Designing a nanobody against large ribosomal subunit protein uL5

The nanobody covers a sheet of strands on uL5, together with neighbouring loops and a hydrophobic patch beside a helix. This surface offers nonpolar side chains, exposed backbone and scattered charges. All structures and outcomes here are computed from predicted complexes, and none is measured.

Target sequence: MNRLKEKYVKEVVPALMSKFNYKSIMQVPKIEKIVINMGVGDAVQNPKALDSAVEELTLIAGQRPVVTRAKKSIAGFRLRQGMPIGAKVTLRGERMYEFLDKLISVSLPRVRDFRGVSKKAFDGRGNYTLGIKEQLIFPEIDYDKVNKVRGMDIVIVTTANTDEEARELLALLGMPFQK

Starting nanobody: QVQLVETGGGLVQPGGSLRLSCTASGFISNLTSMRWVRQAPGKGLEWLSGITLRVGLITYADSVKGRFTISRDNAKNTLYLQMNSLQPDDTAVYFCAALVRIDFGGSALDDYDDYWGQGTQVTVSS

Modelled complex:
């Protein structure tokens, strides 16, 4: 069992029960999934950039991502529809906790002049967004083999009904929020 | 900065439908997520639905699931809320809000702030 999952069960659940006065353990918020997106704006002109992003995200996530492609929400032209624009992976269960543990314990401390992550990056329903400008903060990425520094968006999806509950969940798991 | 303008409110009979629009302008490339929130007379804010733009995550409050549909036109930078089967207790001011990335400095991590529209009135009455 991942140590962060063990911490959730043994420490975080009781603390959340006490703080929010939940009536049953089934009401206690948990992390549902983590979605990681890496945009590749030059994927059409440079297919090797997309391959590189897919390989890097595979290393970071421990799971092969899917290629994301342009969609037309209301309007579009068929030549632009279906063009590759990035890579996305969804982590659940053990891989989710392993990634989160690595993010909190290894990657975030490597950030130069680290002052914490934003307290405000919740969507109103307890889902948290962490924007990372450089994939190099992840130890799986070999600095010498990187041809382009890439950013990524990490969305932590929770079962919380409010941002306050989700913030406390993540804080108890060790998320280093700004003061 | 980002400006949000809601339109499409009005008076509708019970059982009716209405589509709200929220048009974003300004530094729209920094939009991270958008949401609809309402405030009924004499009540607090109620979150209804949200979308995380780059990831495409869509969520709904239980109170509106199945009746309301959130969508976005990226070309117009417009968020929609299609509201069906409206009832008198849906009467409220409906706000659009956005989470916006605000830190471009030397930090490897982004910072964020919220922006809100002025709201649009929806009244459901026979």
């Amino acid at each position: 069992m991942n140590r962060l999952k063990e911490k959730y069960v043994k420490e975080v659940v009781p603390a959340l029960m006490s703080k929010f006065n939940y009536k049953s353990i089934m009401q206690v918020p948990k992390i549902e999934k983590i979605v990681i997106n890496m945009g590749v704006g030059d994927a059409v002109q440079n297919p090797k950039a997309l391959d590189s992003a897919v390989e890097e995200l595979t290393l970071i996530a421990g799971q092969r991502p899917v290629v994301t492609r342009a969609k037309k929400s209301i309007a579009g032209f068929r030549l632009r529809q279906g063009m590759p624009i990035g890579a996305k992976v969804t982590l659940r269960g053990e891989r989710m906790y392993e990634f989160l543990d690595k993010l909190i314990s290894v990657s975030l401390p490597r950030v130069r002049d680290f002052r914490g992550v934003s307290k405000k990056a919740f969507d109103g329903r307890g889902n948290y967004t962490l924007g990372i400008k450089e994939q190099l903060i992840f130890p799986e990425i070999d600095y010498d083999k990187v041809n382009k520094v890439r950013g990524m968006d990490i969305v932590i999806v929770t079962t919380a009904n409010t941002d306050e509950e989700a913030r406390e969940l993540l804080a108890l798991l060790g998320m280093p929020f700004q003061k | 900065q980002v400006q949000l303008v809601e339109t499409g409110g009005g008076l509708v009979q019970p059982g009716g439908s209405l589509r709200l629009s929220c048009t974003a302008s300004g530094f729209i490339s920094n939009l991270t997520s958008m949401r609809w929130v309402r405030q009924a007379p004499g009540k607090g804010l109620e979150w209804l639905s949200g979308i995380t733009l780059r990831v495409g995550l869509i969520t709904y409050a239980d109170s509106v699931k199945g009746r309301f549909t959130i969508s976005r036109d990226n070309a117009k930078n417009t968020l929609y809320l299609q509201m069906n089967s409206l009832q008198p207790d849906d009467t409220a001011v409906y706000f659009c809000a956005a989470l916006v990335r605000i830190d471009f400095g030397g930090s490897a991590l982004d910072d964020y702030d919220d922006y809100w529209g002025q709201g649009t009135q929806v009244t459901v009455s026979s």

Numbering runs sequentially along each chain rather than by an antibody scheme. Every mutation is in the binder, whose binding loops are CDR1, CDR2 and CDR3. Each trial starts from and is compared with the baseline, the best design so far.

Q: Trial 1 changes isoleucine 28 to threonine in CDR1 and valine 55 to isoleucine in CDR2. What happens?

A: Predicted affinity increases, and both mutations are kept. Position 28 has no steady contact either way, while Ile55 rests against target Val35 and Val155 as valine does. The larger side chain may fill this nonpolar spot better, but the contacts do not establish a cause.

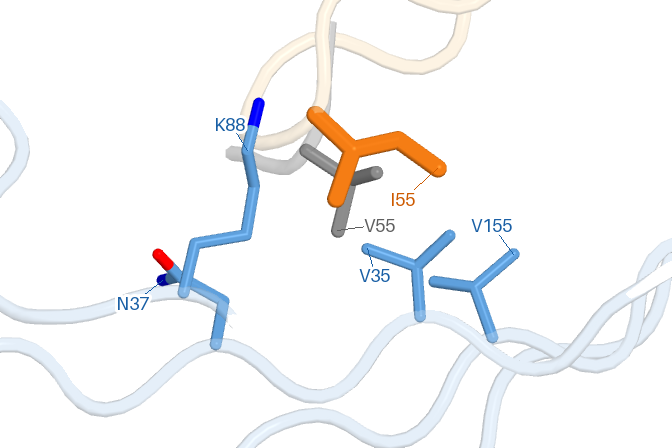
Valine 55 to isoleucine, with the old side chain gray, the new one orange, and target Val35, Asn37, Lys88 and Val155 blue. These views use one predicted model apiece and draw its polar contacts as dashes; a bond that most other predictions lack is treated as absent in the text.

Q: Trial 2 changes glycine 56 to aspartate in CDR2 and arginine 101 to lysine in CDR3. How does it fare?

A: The modelled interface improves, and both mutations join the baseline. Asp56 forms a salt bridge with target Lys71, where glycine has no steady partner. Lys101 forms one with target Asp153, which arginine only grazes. Either charge pair could account for the gain.

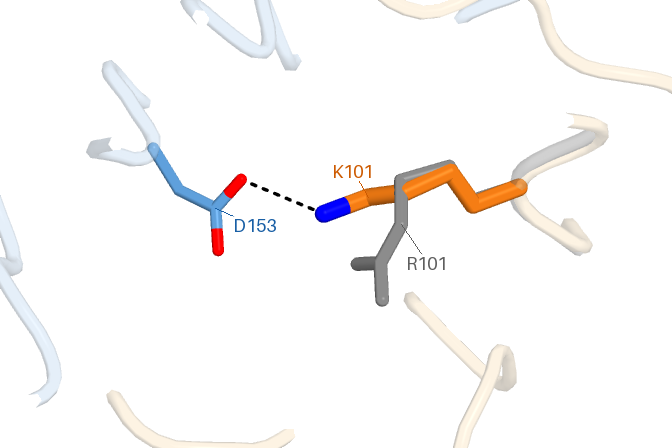
Arginine 101 to lysine, with target Asp153.

Q: What follows in trial 3, with aspartate 111 to threonine and tyrosine 112 to leucine in CDR3?

A: Predicted affinity decreases, so the baseline stands. Leu112 still lies against target Ala121 and Thr129 but lacks tyrosine's hydrogen bond to the target Gly131 backbone. Thr111 loses a faint contact with target Ser118. Losing these without replacement may explain the decline.

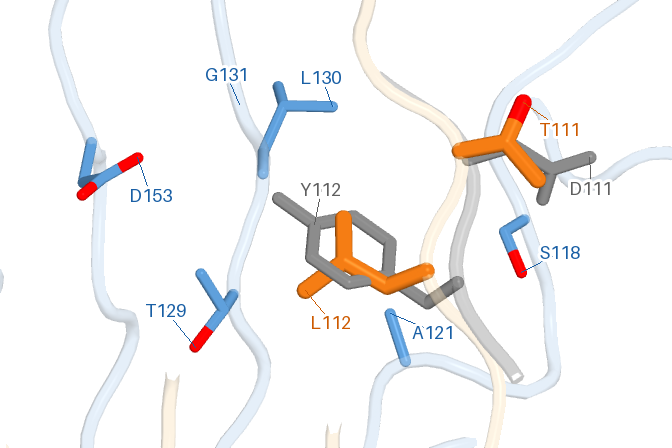
Tyrosine 112 to leucine and aspartate 111 to threonine, with target Ser118, Ala121, Thr129 and Gly131.

Q: Trial 4 combines leucine 31 to isoleucine in CDR1, isoleucine 55 to valine, and, in CDR3, alanine 108 to leucine and aspartate 113 to lysine. What results?

A: The design is less likely to bind, by the model, and is dropped. Binder Leu108 reaches target Glu134, but Val55 loses the contact that this baseline's isoleucine makes with target Lys88. Reversing the charge at 113 breaks a salt bridge with target Lys120, and position 31 stays off the interface. No single mutation can be blamed.

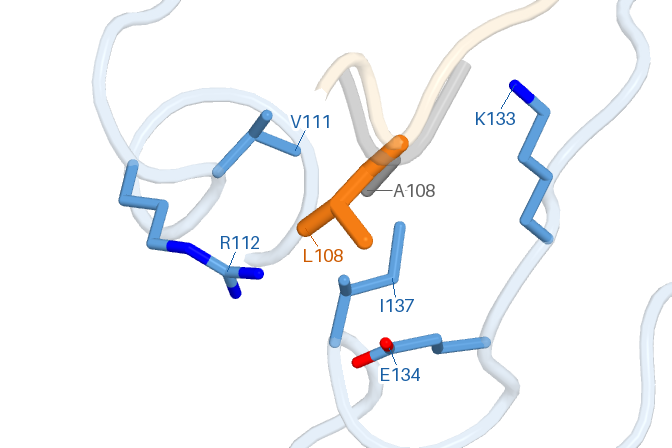
Alanine 108 to leucine, with target Val111, Lys133 and Glu134.

Q: Trial 5 changes threonine 52 to isoleucine and leucine 53 to isoleucine in CDR2, plus alanine 108 to leucine and aspartate 110 to tyrosine in CDR3. What happens?

A: Predicted affinity increases, and all four carry forward. Ile52 keeps target Val155 and adds target Asp123 and Asn127, while Ile53 has no steady partner. Binder Leu108 again reaches target Glu134. Tyr110 keeps the backbone hydrogen bond with target Gly131, adds packing against target Ile132, and removes a negative charge near target Asp153. Broader packing and less repulsion are plausible causes.

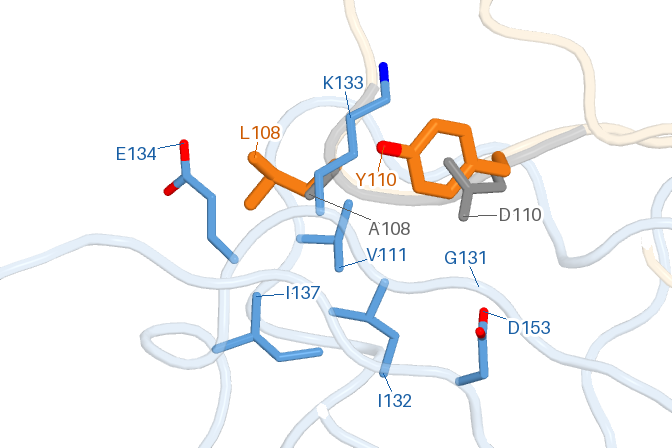
Alanine 108 to leucine and aspartate 110 to tyrosine, with target Gly131, Ile132, Glu134 and Asp153.

Q: How does trial 6 fare, with tyrosine 110 to aspartate and tyrosine 112 to tryptophan?

A: The modelled interface deteriorates, and neither is kept. Asp110 loses target Ile132 and puts like charge back near target Asp153. Trp112 retains its packing but not the hydrogen bond to target Gly131, and binder Asp113 loses its salt bridge. Both mutations may contribute.

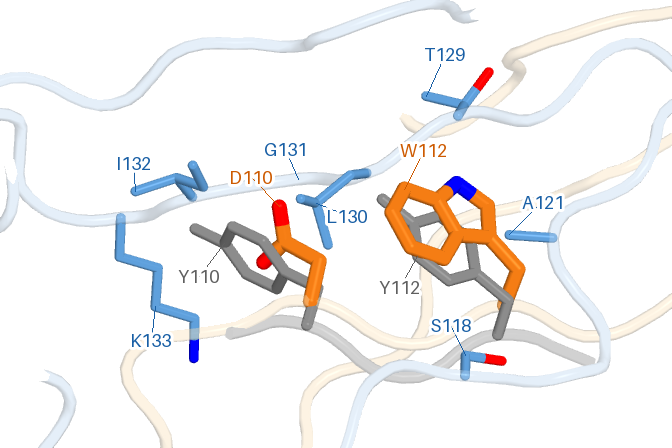
Tyrosine 112 to tryptophan and tyrosine 110 to aspartate, with target Ala121, Thr129, Gly131 and Ile132.

Q: Trial 7 changes glycine 105 to proline and leucine 108 to aspartate in CDR3. What is the effect?

A: Predicted affinity is about the same, and the baseline stays. Pro105 has no steady contact. Asp108 sits near the like charge of target Glu134 but keeps its backbone hydrogen bond with target Lys133, suggesting that the backbone matters more here than the side chain.

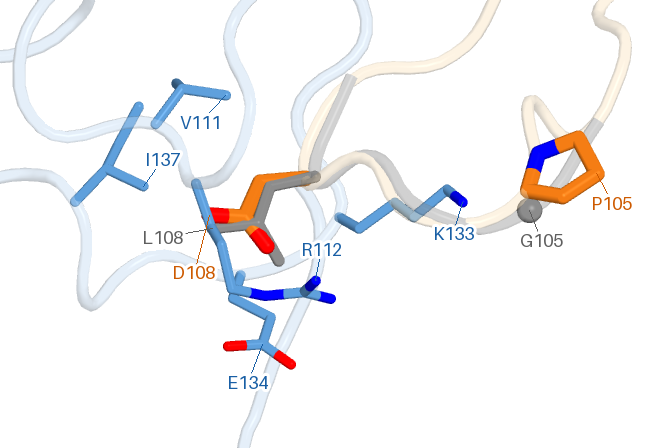
Leucine 108 to aspartate and glycine 105 to proline, with target Val111, Lys133 and Glu134.

Q: What comes of trial 8, with leucine 99 to isoleucine and aspartate 111 to glutamate in CDR3?

A: The modelled interface holds level, and neither is adopted. Ile99 only brushes target Lys120, Ala121 and Phe122, whereas leucine sits against that alanine. The longer Glu111 bonds to target Gln178 instead of target Ser118, apparently an even exchange overall.

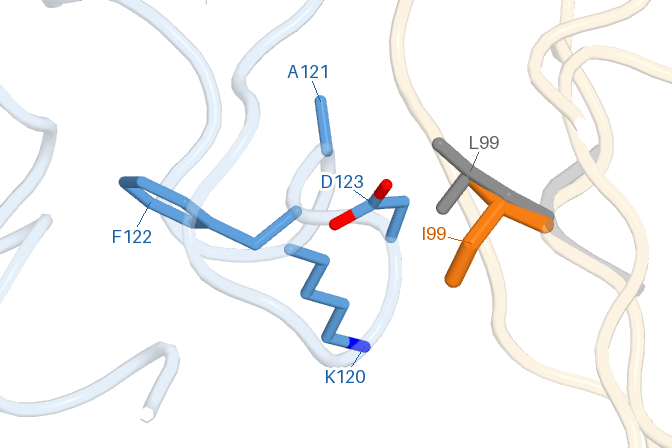
Leucine 99 to isoleucine, with target Lys120, Ala121 and Phe122.

Q: Trial 9 pairs leucine 99 to isoleucine with serine 107 to glutamine, also in CDR3. What happens?

A: The design is about as likely to bind, by the model, so the baseline remains. Ile99 again makes only light contact. Gln107 preserves the hydrogen bond to target Lys133, as might be expected of a bond made through backbone.

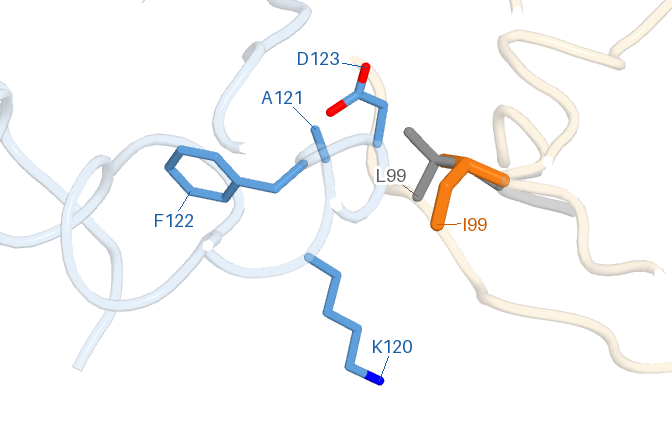
Leucine 99 to isoleucine, beside target Lys120 through Asp123.

Q: Trial 10 changes arginine 54 to asparagine and leucine 57 to tryptophan in CDR2, with leucine 109 to aspartate and tyrosine 110 to leucine in CDR3. What results?

A: Predicted affinity decreases sharply, and the set is discarded. The charged Asp109 leaves the hydrophobic patch of target Leu108, Phe114, Leu130 and Ile132 to pair with target Lys133. Binder positions 107, 108 and 110 lose their backbone hydrogen bonds. This disruption of CDR3 probably outweighs new contacts from Asn54 to target Asp153 and from Trp57 to target Lys33.

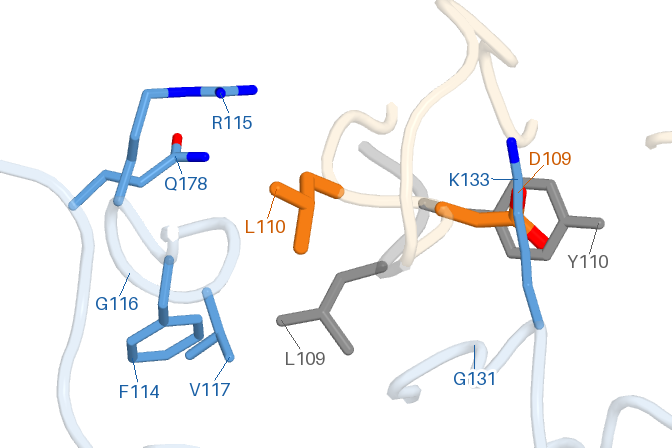
Leucine 109 to aspartate and tyrosine 110 to leucine, with target Phe114, Gly131 and Lys133.

Q: Trial 11 combines isoleucine 55 to tryptophan, tyrosine 110 to aspartate, tyrosine 112 to lysine and aspartate 113 to tyrosine. How does it fare?

A: The design is far less likely to bind, by the model, and is set aside. The mutations replace three packing residues and the salt bridge partner of target Lys120. The nanobody cannot be placed reliably, so there are no new contacts to interpret.

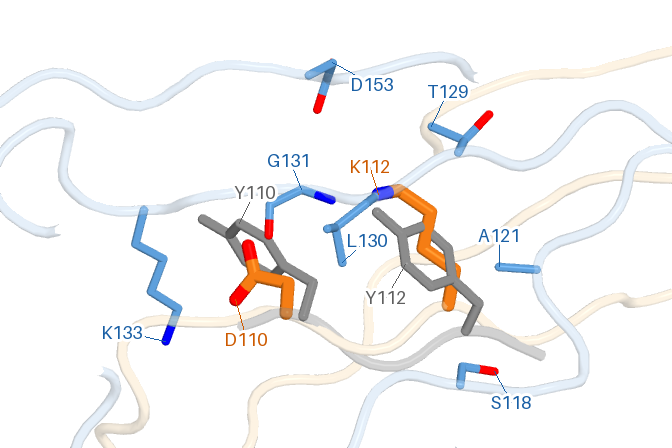
Tyrosine 112 to lysine and tyrosine 110 to aspartate, with target Ala121, Gly131, Lys133 and Asp153.

Q: Trial 12 changes isoleucine 52 to valine, leucine 99 to phenylalanine, leucine 109 to isoleucine and tyrosine 112 to isoleucine. What follows?

A: The modelled interface deteriorates greatly, leaving the baseline in place. Val52 loses target Asn127, and Phe99 shifts from target Ala121 to its neighbours. Ile109 gains target Val111 but loses target Leu130 and Ile132, while Ile112 loses target Thr129 and the bond to target Gly131. All four replacements are hydrophobic, which suggests that nonpolar character alone is not enough.

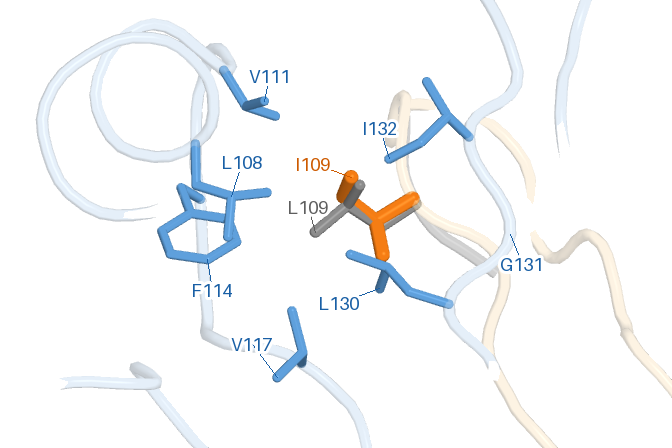
Leucine 109 to isoleucine, with target Leu108, Val111, Phe114, Leu130 and Ile132.

Q: What happens in trial 13, with arginine 35 to histidine in CDR1 and glycine 105 to phenylalanine?

A: Predicted affinity decreases, and both are dropped. His35 stays against target Asp123 and adds a hydrogen bond to its backbone, while Phe105 finds no steady partner. The contacts do not explain the decline.

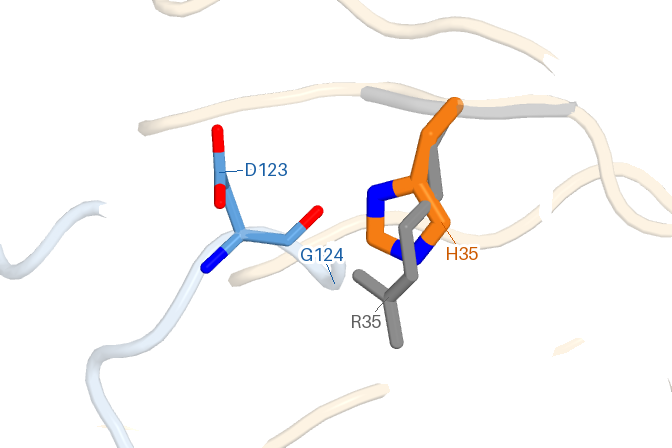
Arginine 35 to histidine, with target Asp123 and Gly124.

Q: Trial 14 changes serine 33 to alanine in CDR1 and aspartate 113 to lysine. What is the effect?

A: Predicted affinity hardly moves, and the baseline stands. Position 33 skims target Asp123 either way. Lys113 gives up the salt bridge with target Lys120, so that pairing appears dispensable.

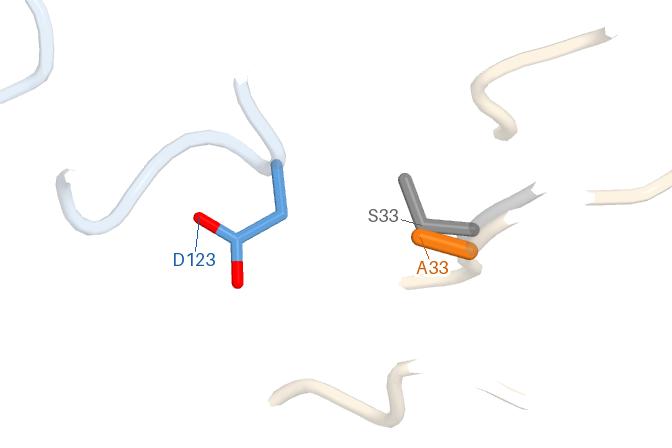
Serine 33 to alanine, with target Asp123.

Q: How does trial 15 fare, with isoleucine 55 to methionine and tyrosine 110 to glutamine?

A: The modelled interface deteriorates, so neither carries forward. Met55 extends to target Asn37 and Asp153. Gln110 keeps its backbone bond but no longer packs against target Ile132 and Lys133, and binder Leu109 also loses that isoleucine. The missing aromatic ring may be responsible, though methionine cannot be ruled out.

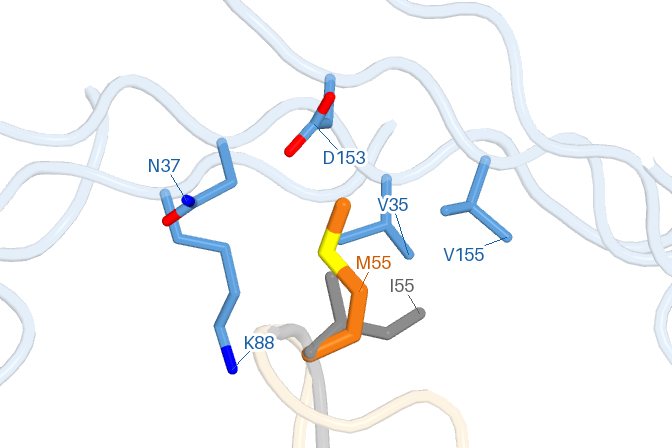
Isoleucine 55 to methionine, with target Val35, Asn37, Asp153 and Val155.

Q: Trial 16 changes lysine 101 to arginine and leucine 108 to serine. What results?

A: Predicted affinity is essentially unchanged, and the baseline is retained. Arg101 loses the salt bridge with target Asp153, apparently at little cost. Ser108 keeps leucine's contacts with target Val111, Lys133 and Glu134, again suggesting a tolerant position.

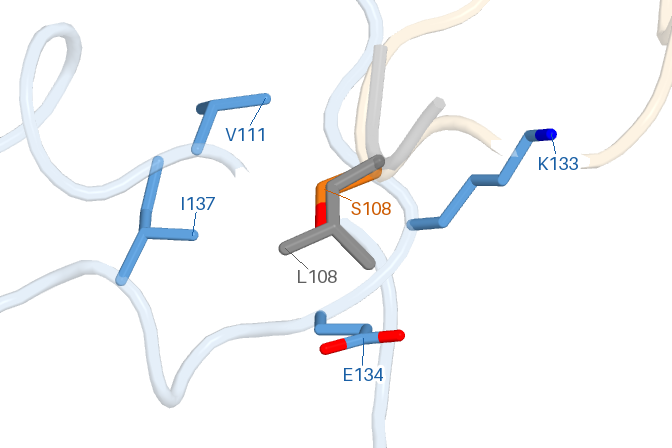
Leucine 108 to serine, with target Val111, Lys133 and Glu134.

Q: What comes of trial 17, with leucine 109 to tyrosine and tyrosine 112 to serine?

A: By the model, binding is about as likely as before, and the baseline stays. Tyr109 leaves the hydrophobic patch for a backbone hydrogen bond with target Gly131. Ser112 loses its bond to that glycine but gains a backbone bond to target Lys120. Binder Leu108 loses its backbone bond, while binder Gly106 and Ser107 make new ones along target Lys133 and Glu134. This rearrangement may offset the losses.

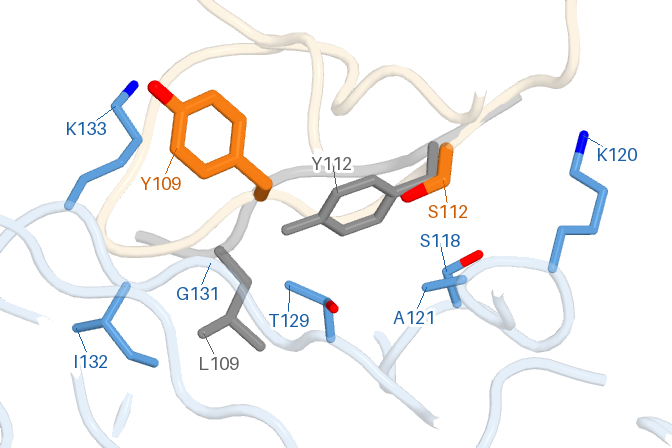
Leucine 109 to tyrosine and tyrosine 112 to serine, with target Lys120, Ala121, Gly131 and Lys133.

Q: Trial 18 changes arginine 54 to serine, leucine 57 to glutamate, aspartate 113 to methionine and the adjacent aspartate 114 to serine. What happens?

A: The modelled interface is comparable, and the mutations are not adopted. Glu57 trades packing against target Val157 for a salt bridge with target Lys33, near the like charge of target Glu32. Met113 loses the pairing with target Lys120, and positions 54 and 114 make little or no contact. Gains and losses may cancel.

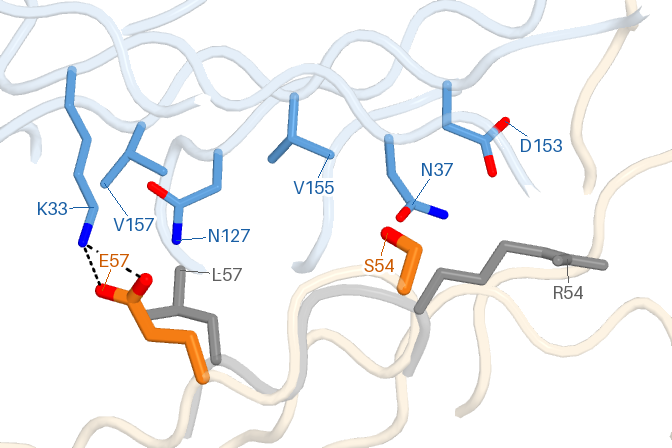
Leucine 57 to glutamate and arginine 54 to serine, with target Lys33, Asn37, Asp153 and Val157.

The best design is the baseline from trial 5, which also carries the mutations of trials 1 and 2. Its predicted affinity is far above that of the start, and its interface is modelled with confidence.

Final nanobody: QVQLVETGGGLVQPGGSLRLSCTASGFTSNLTSMRWVRQAPGKGLEWLSGIIIRIDLITYADSVKGRFTISRDNAKNTLYLQMNSLQPDDTAVYFCAALVKIDFGGSLLYDYDDYWGQGTQVTVSS

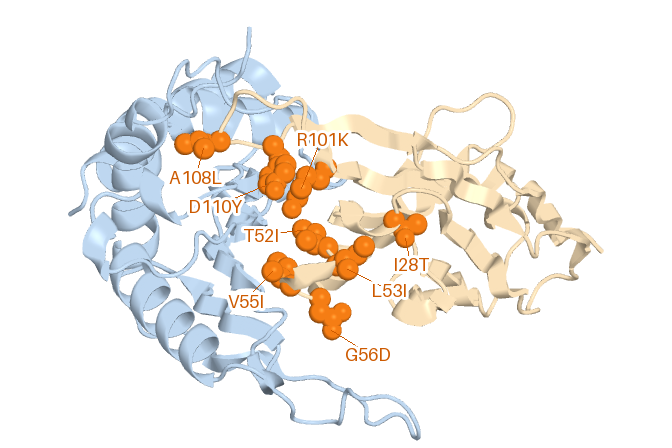
The final complex, with the target pale blue, the binder pale orange, and side chains that differ from the start as orange spheres.

The predictions favor a CDR3 that hydrogen bonds through its backbone to target Gly131 and Lys133. Around those bonds, they favor leucine at binder position 109 for the hydrophobic patch, tyrosine at 110 against target Ile132, and tyrosine at 112 for both packing and a hydrogen bond. In CDR2, they favor isoleucines at 52 and 55 over target Val155. Binder Asp56 and Lys101 complement target Lys71 and Asp153. Because the mutations come in groups, each preference is an inference.

Binder positions 107, 108 and 113 appear tolerant, and arginine can serve at 101. The predictions disfavor an acidic residue at 110 near target Asp153, loss of the ring at that position, and changes at 109 or 112 that give up their contacts without new backbone bonds to compensate.